Q: The target is a GNAT family N-acetyltransferase from Rhodanobacteraceae, possibly just one domain of it.

Target sequence: MSGRAGALRLRLGRPQDAAAIGVLVRRVARRWVLPDQPQSAGRALLKRLGARAIRARMEEGQRFHLAYMGMTLVGVAAMRDDCHLVQLFVGTRHQGQGIGRRLWMCAMRDAVRRAGTRRFTLNASRCAVPIYLQLGFSPVGAERPSPGGMLTTPMVFTRGGSRHWRRSGHNERP

Starting minibinder: MKSLVRYYTEEEREAFKELFEMYKEEGKSIEEIKKLLVEVYRKVFGGDDDAEEIVKSFVEYFSS

Structure prediction before any mutation:
């Protein structure tokens, strides 16, 4: 039994979805991300979350996983290079229902299927750090300015963890 | 009987203005743009019966 909000549906986005994605993610960013950021960094972020920027990223190969409840777009996960989680946004009215975990798992499984990825990275806004900790990410550095001036914490997730083979010395396994 | 039209914020208007300008630069007609904006509105805010009225209002505002 999965899916808390009834018929939650996930699908891969296409360039024509960029407009709706942009409207959603900018609303979420204004509510939850920008309050902890300098005003100039916040405005720069909003430009990068606009429909044109999102469309270009899709056309360049970033994979956008979309979550729908009925006809409503309620969340988005964007993965770059099958290893870097660029975005994970859930609409404010739909937070706290496990949608973010569903999107993360979908995006992770997609990258594993495509590339066998074991290690995923992201840069977390201050408000998102606790969320990513619960998803199994760990910080790998202190909060720092990104190129756009946003304060973020670099974090990593490793599938299955690292293990070493101690038997015979021929293989590494934990 | 009409339901109350949902009020929108300046941020929502700005976002839809950006979409409007993007579609105009792509050469789309005003009627095509209205249809696209209604689809976006419904996807983000749900199957609101007011979507066509709200988008019409946005486009009139943007065109003034």
């Amino acid at each position: 039994m999965s899916g808390r909000a009834g018929a939650l549906r996930l699908r891969l986005g296409r360039p024509q979805d960029a407009a709706a994605i942009g409207v959603l993610v900018r609303r979420v960013a204004r509510r939850w991300v920008l309050p902890d950021q300098p005003q100039s960094a916040g405005r720069a972020l909003l430009k990068r979350l606009g429909a044109r920027a999102i469309r270009a990223r899709m056309e360049e190969g970033q994979r956008f996983h979309l979550a729908y409840m009925g006809m409503t777009l309620v969340g988005v996960a964007a993965m770059r290079d099958d290893c870097h989680l660029v975005q994970l946004f859930v609409g404010t009215r739909h937070q706290g229902q496990g949608i973010g975990r569903r999107l993360w798992m979908c995006a992770m499984r997609d990258a594993v299927r495509r590339a066998g990825t074991r290690r995923f990275t992201l840069n977390a806004s201050r408000c998102a750090v606790p969320i990513y900790l619960q998803l199994g990410f760990s910080p790998v550095g202190a909060e720092r300015p990104s190129p756009g001036g946003m304060l973020t914490t670099p974090m990593v997730f490793t599938r299955g963890g690292s293990r070493h083979w101690r038997r015979s010395g021929h293989n590494e396994r934990p | 009987m009409k339901s109350l039209v949902r009020y929108y914020t300046e941020e929502e208007r700005e976002a839809f203005k950006e979409l409007f300008e993007m579609y105009k630069e792509e050469g789309k007609s005003i009627e095509e743009i209205k249809k696209l904006l209604v689809e976006v509105y419904r996807k983000v805010f749900g199957g609101d019966d007011d979507a066509e009225e709200i988008v019409k209002s946005f486009v009139e505002y943007f065109s003034s």

All structures and effects on binding described here come from computation, not from experiment.

In the binder's first helix, E12 forms a salt bridge with the target's R27. What does E12D do?

A: Predicted affinity increases, and this variant becomes the baseline. D12 keeps the salt bridge and also packs against R27, while the binder's R6 no longer sits near that arginine. Aspartate carries the same charge on a shorter side chain, so the gain may come from a snugger fit and less repulsion between positive charges.

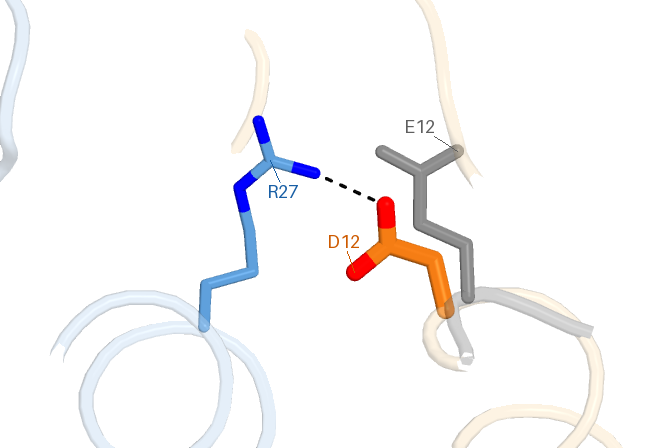
E12D beside the target's R27, with the old side chain in gray, the new one in orange and target residues in blue. Dashes in these pictures mark polar contacts in a single prediction; the discussion ignores those that don't recur across predictions.

Q: V40, in the binder's second helix, rests against the target's A19, A20 and V23. How does V40Y fare?

A: It is expected to be a far weaker binder, so valine stays. The variant has no reliable predicted pose, which leaves its contacts unknown. Valine fits closely against these small nonpolar residues, and a tyrosine ring is probably too bulky for the space.

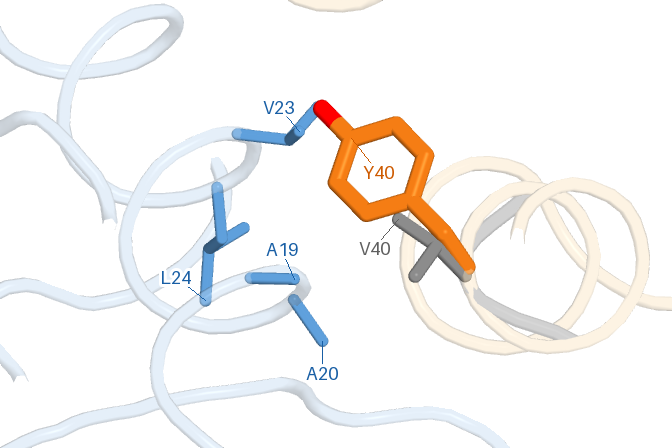
V40Y laid onto the earlier design's pose, with the target's A19, A20, V23 and L24.

Q: A15, in the first helix, only grazes the target's V23 and R26. What happens with A15D?

A: The variant is expected to be a stronger binder and takes over as the baseline, carrying both D12 and D15. The new aspartate forms salt bridges with the target's R26 and R30. The likely reason is that it places a negative charge within reach of arginines that alanine's methyl group could not pair with.

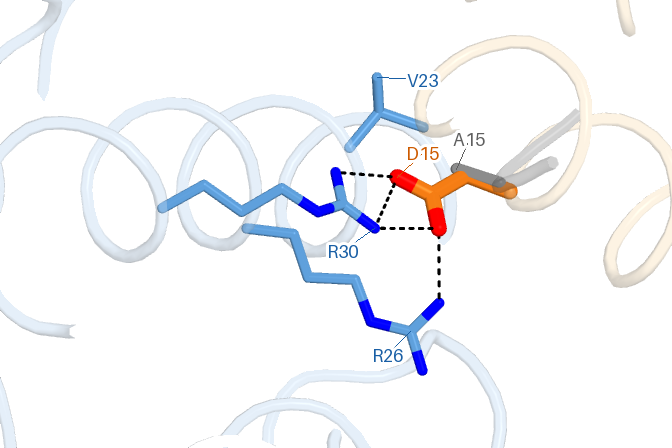
A15D with the target's V23, R26 and R30.

Q: The binder's Y23, further along that helix, makes marginal contact with the target's A19. What about Y23W?

A: Predicted affinity stays about the same, and the swap is not kept. Tryptophan does pack against A19, but an alanine offers little surface, which may be why the larger ring brings no clear benefit.

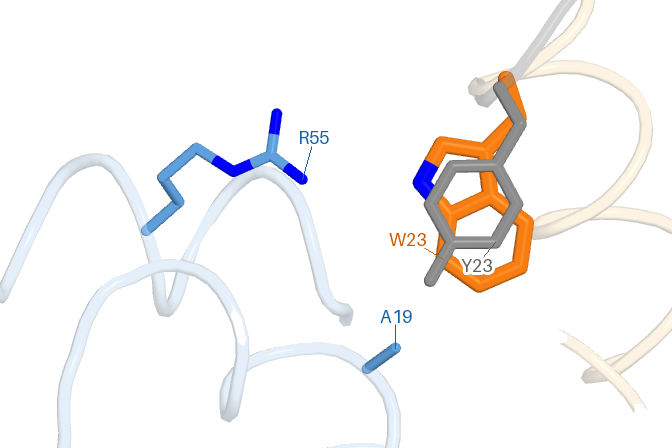
Y23W with the target's A19 and R55.

Q: R42, in the second helix, just brushes the target's T72. Does R42K change anything?

A: There is no real change in predicted affinity, so arginine remains. Lysine brushes T72 just as lightly. The swap preserves the positive charge at the fringe of the interface, where the exact shape of the side chain seems to matter little.

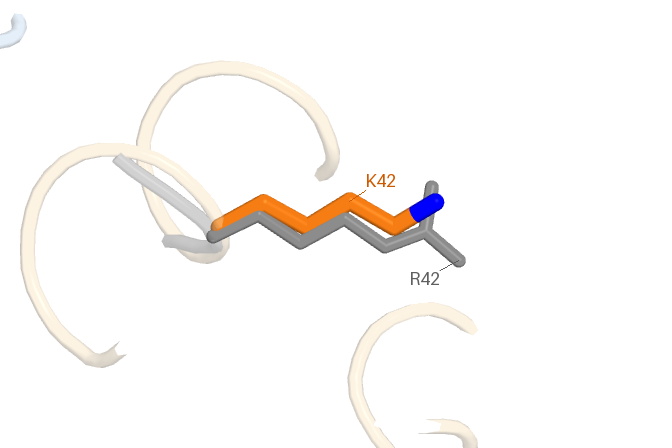
R42K, with no target residue close enough to be drawn.

Q: G47 lies in a binder loop and has no consistent contact with the target. What comes of G47D?

A: This variant is expected to bind about as well as the baseline, which keeps its glycine. Aspartate finds no lasting partner either. Although the target's site is rich in arginine, an added negative charge apparently does little at this distance.

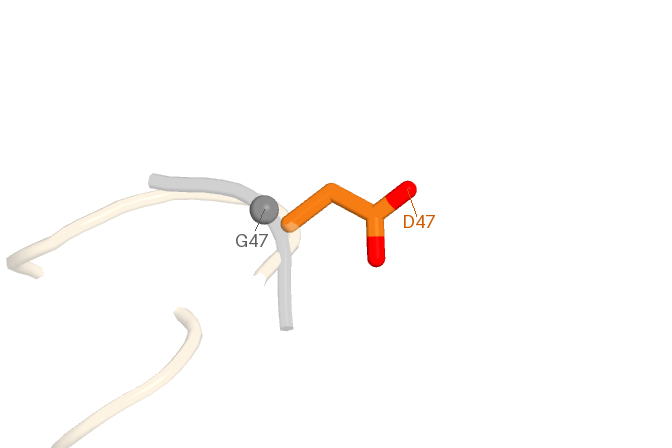
G47D, with no target residue near enough to show.

Q: D12 packs against the target's R27 and forms a salt bridge with it. How does D12Y compare?

A: Predicted affinity decreases, and aspartate is retained. Tyrosine still packs against R27, and the binder's F45 gains contact with the target's V23, but the salt bridge at position 12 is gone. Both glutamate and aspartate supply that bridge, suggesting that packing alone cannot replace the negative charge here.

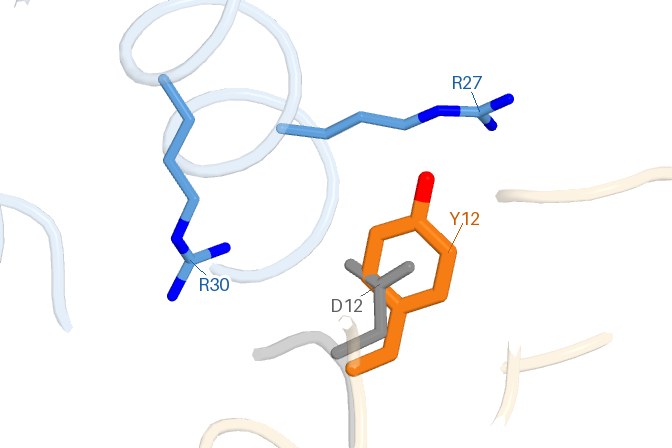
D12Y with the target's R27 and R30.

Q: E21, in the first helix, has only a glancing contact with the target's R52. What is the effect of E21Q?

A: Predicted affinity is essentially unchanged, and the baseline stands. Glutamine meets R52 just as faintly. It has nearly the shape of glutamate without the charge, and since E21 makes no salt bridge with the target, there is probably little to lose.

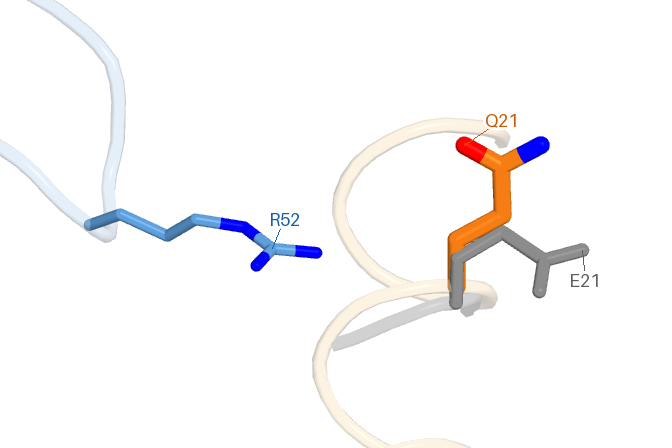
E21Q beside the target's R52.

Q: And E21P, replacing that same glutamate at the edge of R52?

A: That variant is expected to be a weaker binder and is set aside. Proline still grazes R52, but contacts shift earlier in the helix. The binder's D15 loses its salt bridges with R26 and R30, pairing with R27 and touching V23 instead. Its D12 stops packing against R27, while its E11 starts to.

Because glutamine is tolerated here, the lost charge is an unlikely cause. Proline lacks the backbone NH needed for helical hydrogen bonding, so it probably distorts the helix that positions the acidic residues.

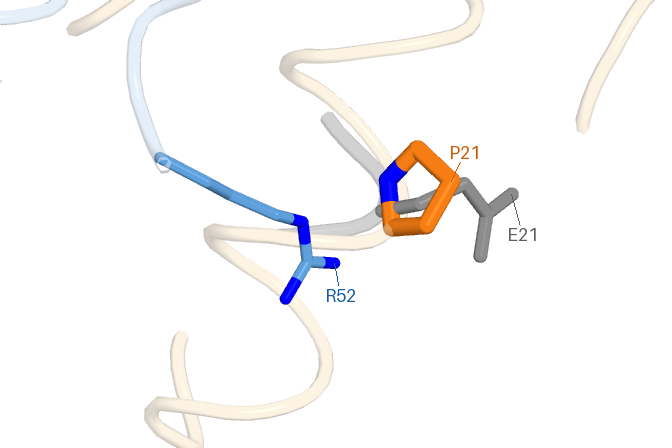
E21P beside the target's R52.

Q: The binder's E25, also in the first helix, has a salt bridge with the target's R52. What does E25D give?

A: It makes no appreciable difference to predicted affinity, so glutamate stays. The shorter aspartate still forms the salt bridge. Arginine's long, flexible side chain can plausibly adjust to either acid.

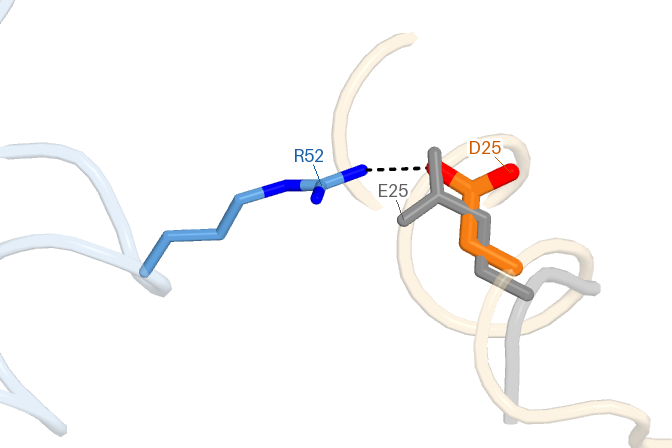
E25D with the target's R52.

Q: E18, in the same helix, pairs with the target's R26 through a salt bridge. How does E18D turn out?

A: Predicted affinity holds level, and the swap is not carried forward. D18 preserves the bridge to R26 without adding a new contact. At position 12 the shorter acid also gains packing, which may explain why the same swap helps there and not here.

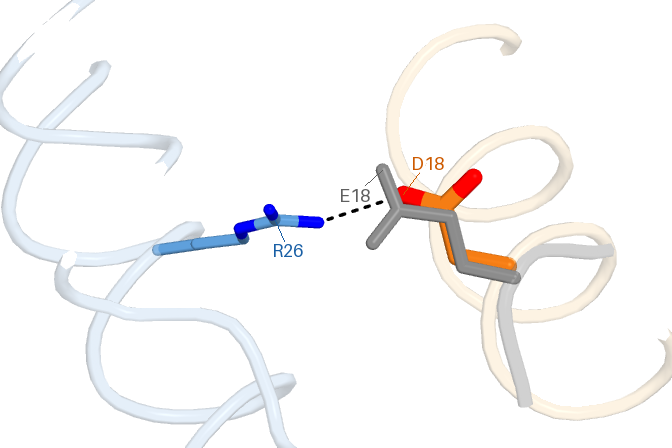
E18D with the target's R26.

Q: The binder's L19, next along the helix, packs against the target's A19. What about L19I?

A: The variant is expected to be neither stronger nor weaker as a binder, and leucine remains. Isoleucine packs against the same alanine. The side chains match in size and nonpolar character, and this contact seems indifferent to where they branch.

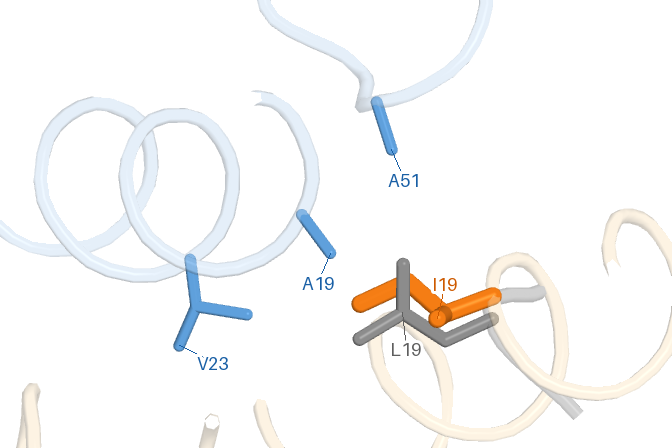
L19I with the target's A19, V23 and A51.

Q: V44, in the second helix, lies against the target's A20, V23 and L24. What happens with V44N?

A: Predicted affinity comes out much the same, so the baseline keeps valine. Asparagine still packs against V23 and L24, and it hydrogen-bonds to the backbone of A20 and L24, while its own backbone bonds to R27. Nearby, the binder's K43 gains a salt bridge with the target's D17 and packs against Y68.

These additions may simply offset the cost of tucking a polar amide into a nonpolar patch. A longer list of contacts need not mean higher predicted affinity.

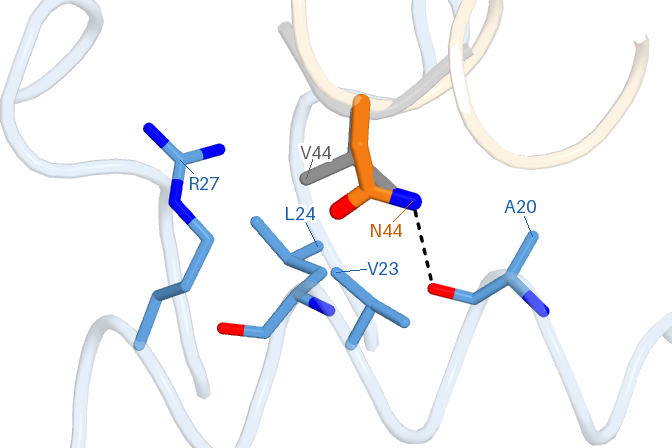
V44N with the target's A20, V23, L24 and R27.

Q: K2, in the loop at the start of the binder, is in faint contact with the target's R93. What does K2Q do?

A: It leaves predicted affinity about where it was and is not adopted. Glutamine has no persistent contact with the target. Removing a positive charge near an arginine can relieve repulsion, but this encounter is probably too slight to matter.

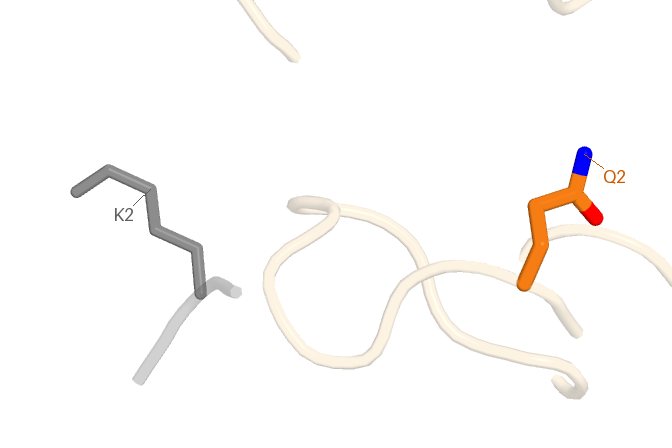
K2Q, with the old binder laid onto the new pose and no target residue close enough to be drawn.

Q: F45, in the second helix, packs against the target's R27. How does F45Q fare?

A: A weaker binder is expected, so phenylalanine stays. Glutamine hydrogen-bonds to R27 in place of that packing. The binder's V44 picks up packing and a backbone hydrogen bond with R27 but loses the target's L24, and its V40 loses V23.

An aromatic ring offers a broad face for arginine to lie against, and here it may also help seat the second helix on the nonpolar patch. The new hydrogen bonds apparently do not compensate.

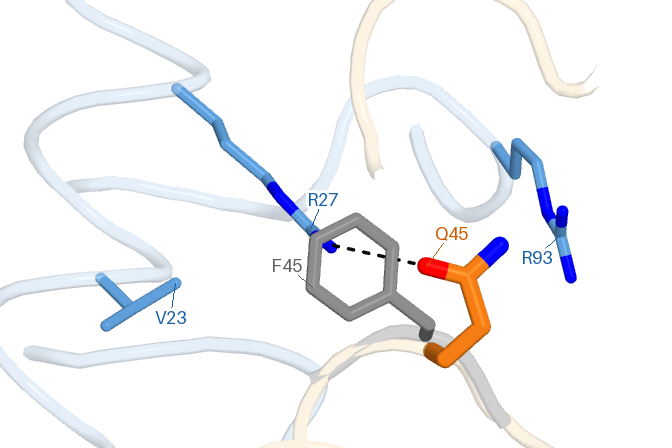
F45Q with the target's V23, R27 and R93.

Q: S57, in the binder's third helix, makes no sustained contact with the target. What is the result of S57D?

A: Predicted affinity shows no meaningful change, and serine is kept. Aspartate likewise stays out of steady contact, so its charge presumably has nothing to pair with. Elsewhere, the backbone of the binder's Y7 gains a hydrogen bond to the target's R27, a change that the contacts at position 57 do not explain.

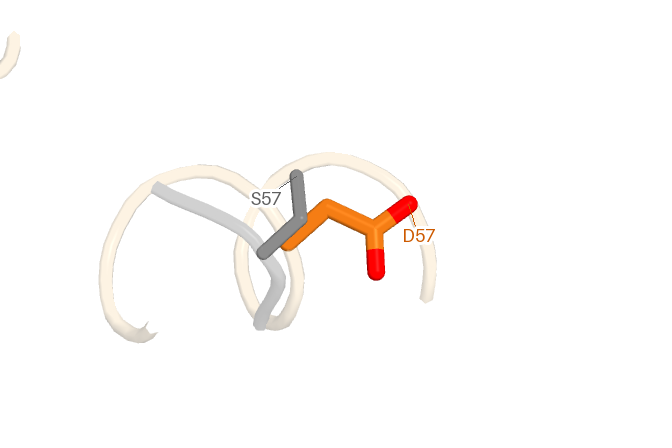
S57D, with no target residue within drawing distance.

Q: Which design is best overall?

A: It is the one carrying E12D and A15D. It is expected to be a far stronger binder than the starting design, and its interface is predicted with confidence.

Final sequence: MKSLVRYYTEEDREDFKELFEMYKEEGKSIEEIKKLLVEVYRKVFGGDDDAEEIVKSFVEYFSS

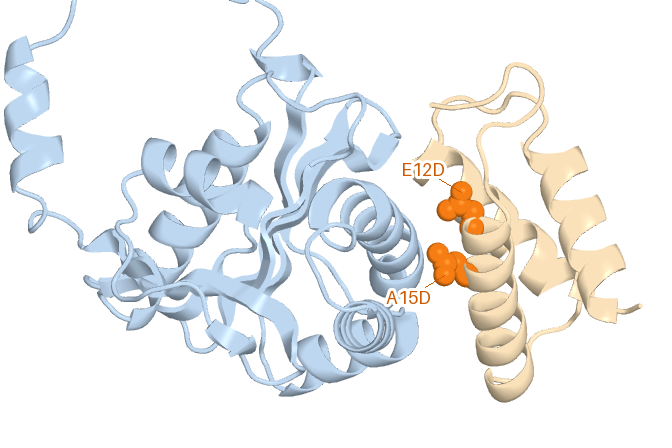
The whole final complex, with the target in pale blue, the binder in pale orange and the side chains that differ from the start as orange spheres.

Q: What does this target want from a binder?

A: The predictions favor acidic side chains aimed directly at its arginines, around a compact nonpolar center. On the binder's first helix, D12 pairs with the target's R27, and D15 with R26 and R30. Aspartate does better than glutamate or tyrosine at 12, and better than alanine at 15. Either acid serves at 18, facing R26, and at 25, facing R52. The binder's E26 also bridges to R55, while its E11 packs against R30 and its M22 against A51, R52 and R55, though these positions are untested.

At the center, the binder's F16, L19, V40 and V44 cover the target's A19, A20, V23 and L24. The predictions favor a small side chain such as valine at 40, accept leucine or isoleucine at 19, and tolerate asparagine at 44, where it can bond to the target's backbone. Alongside them, the binder's K43 makes a backbone hydrogen bond with the target's L73, and an aromatic ring at 45 is preferred against R27.

What the predictions disfavor most is bulk at 40. They also argue against removing the charge at 12, putting proline in the first helix and trading the ring at 45 for a polar amide. Changes of charge at the fringe or away from the interface offer little expected gain.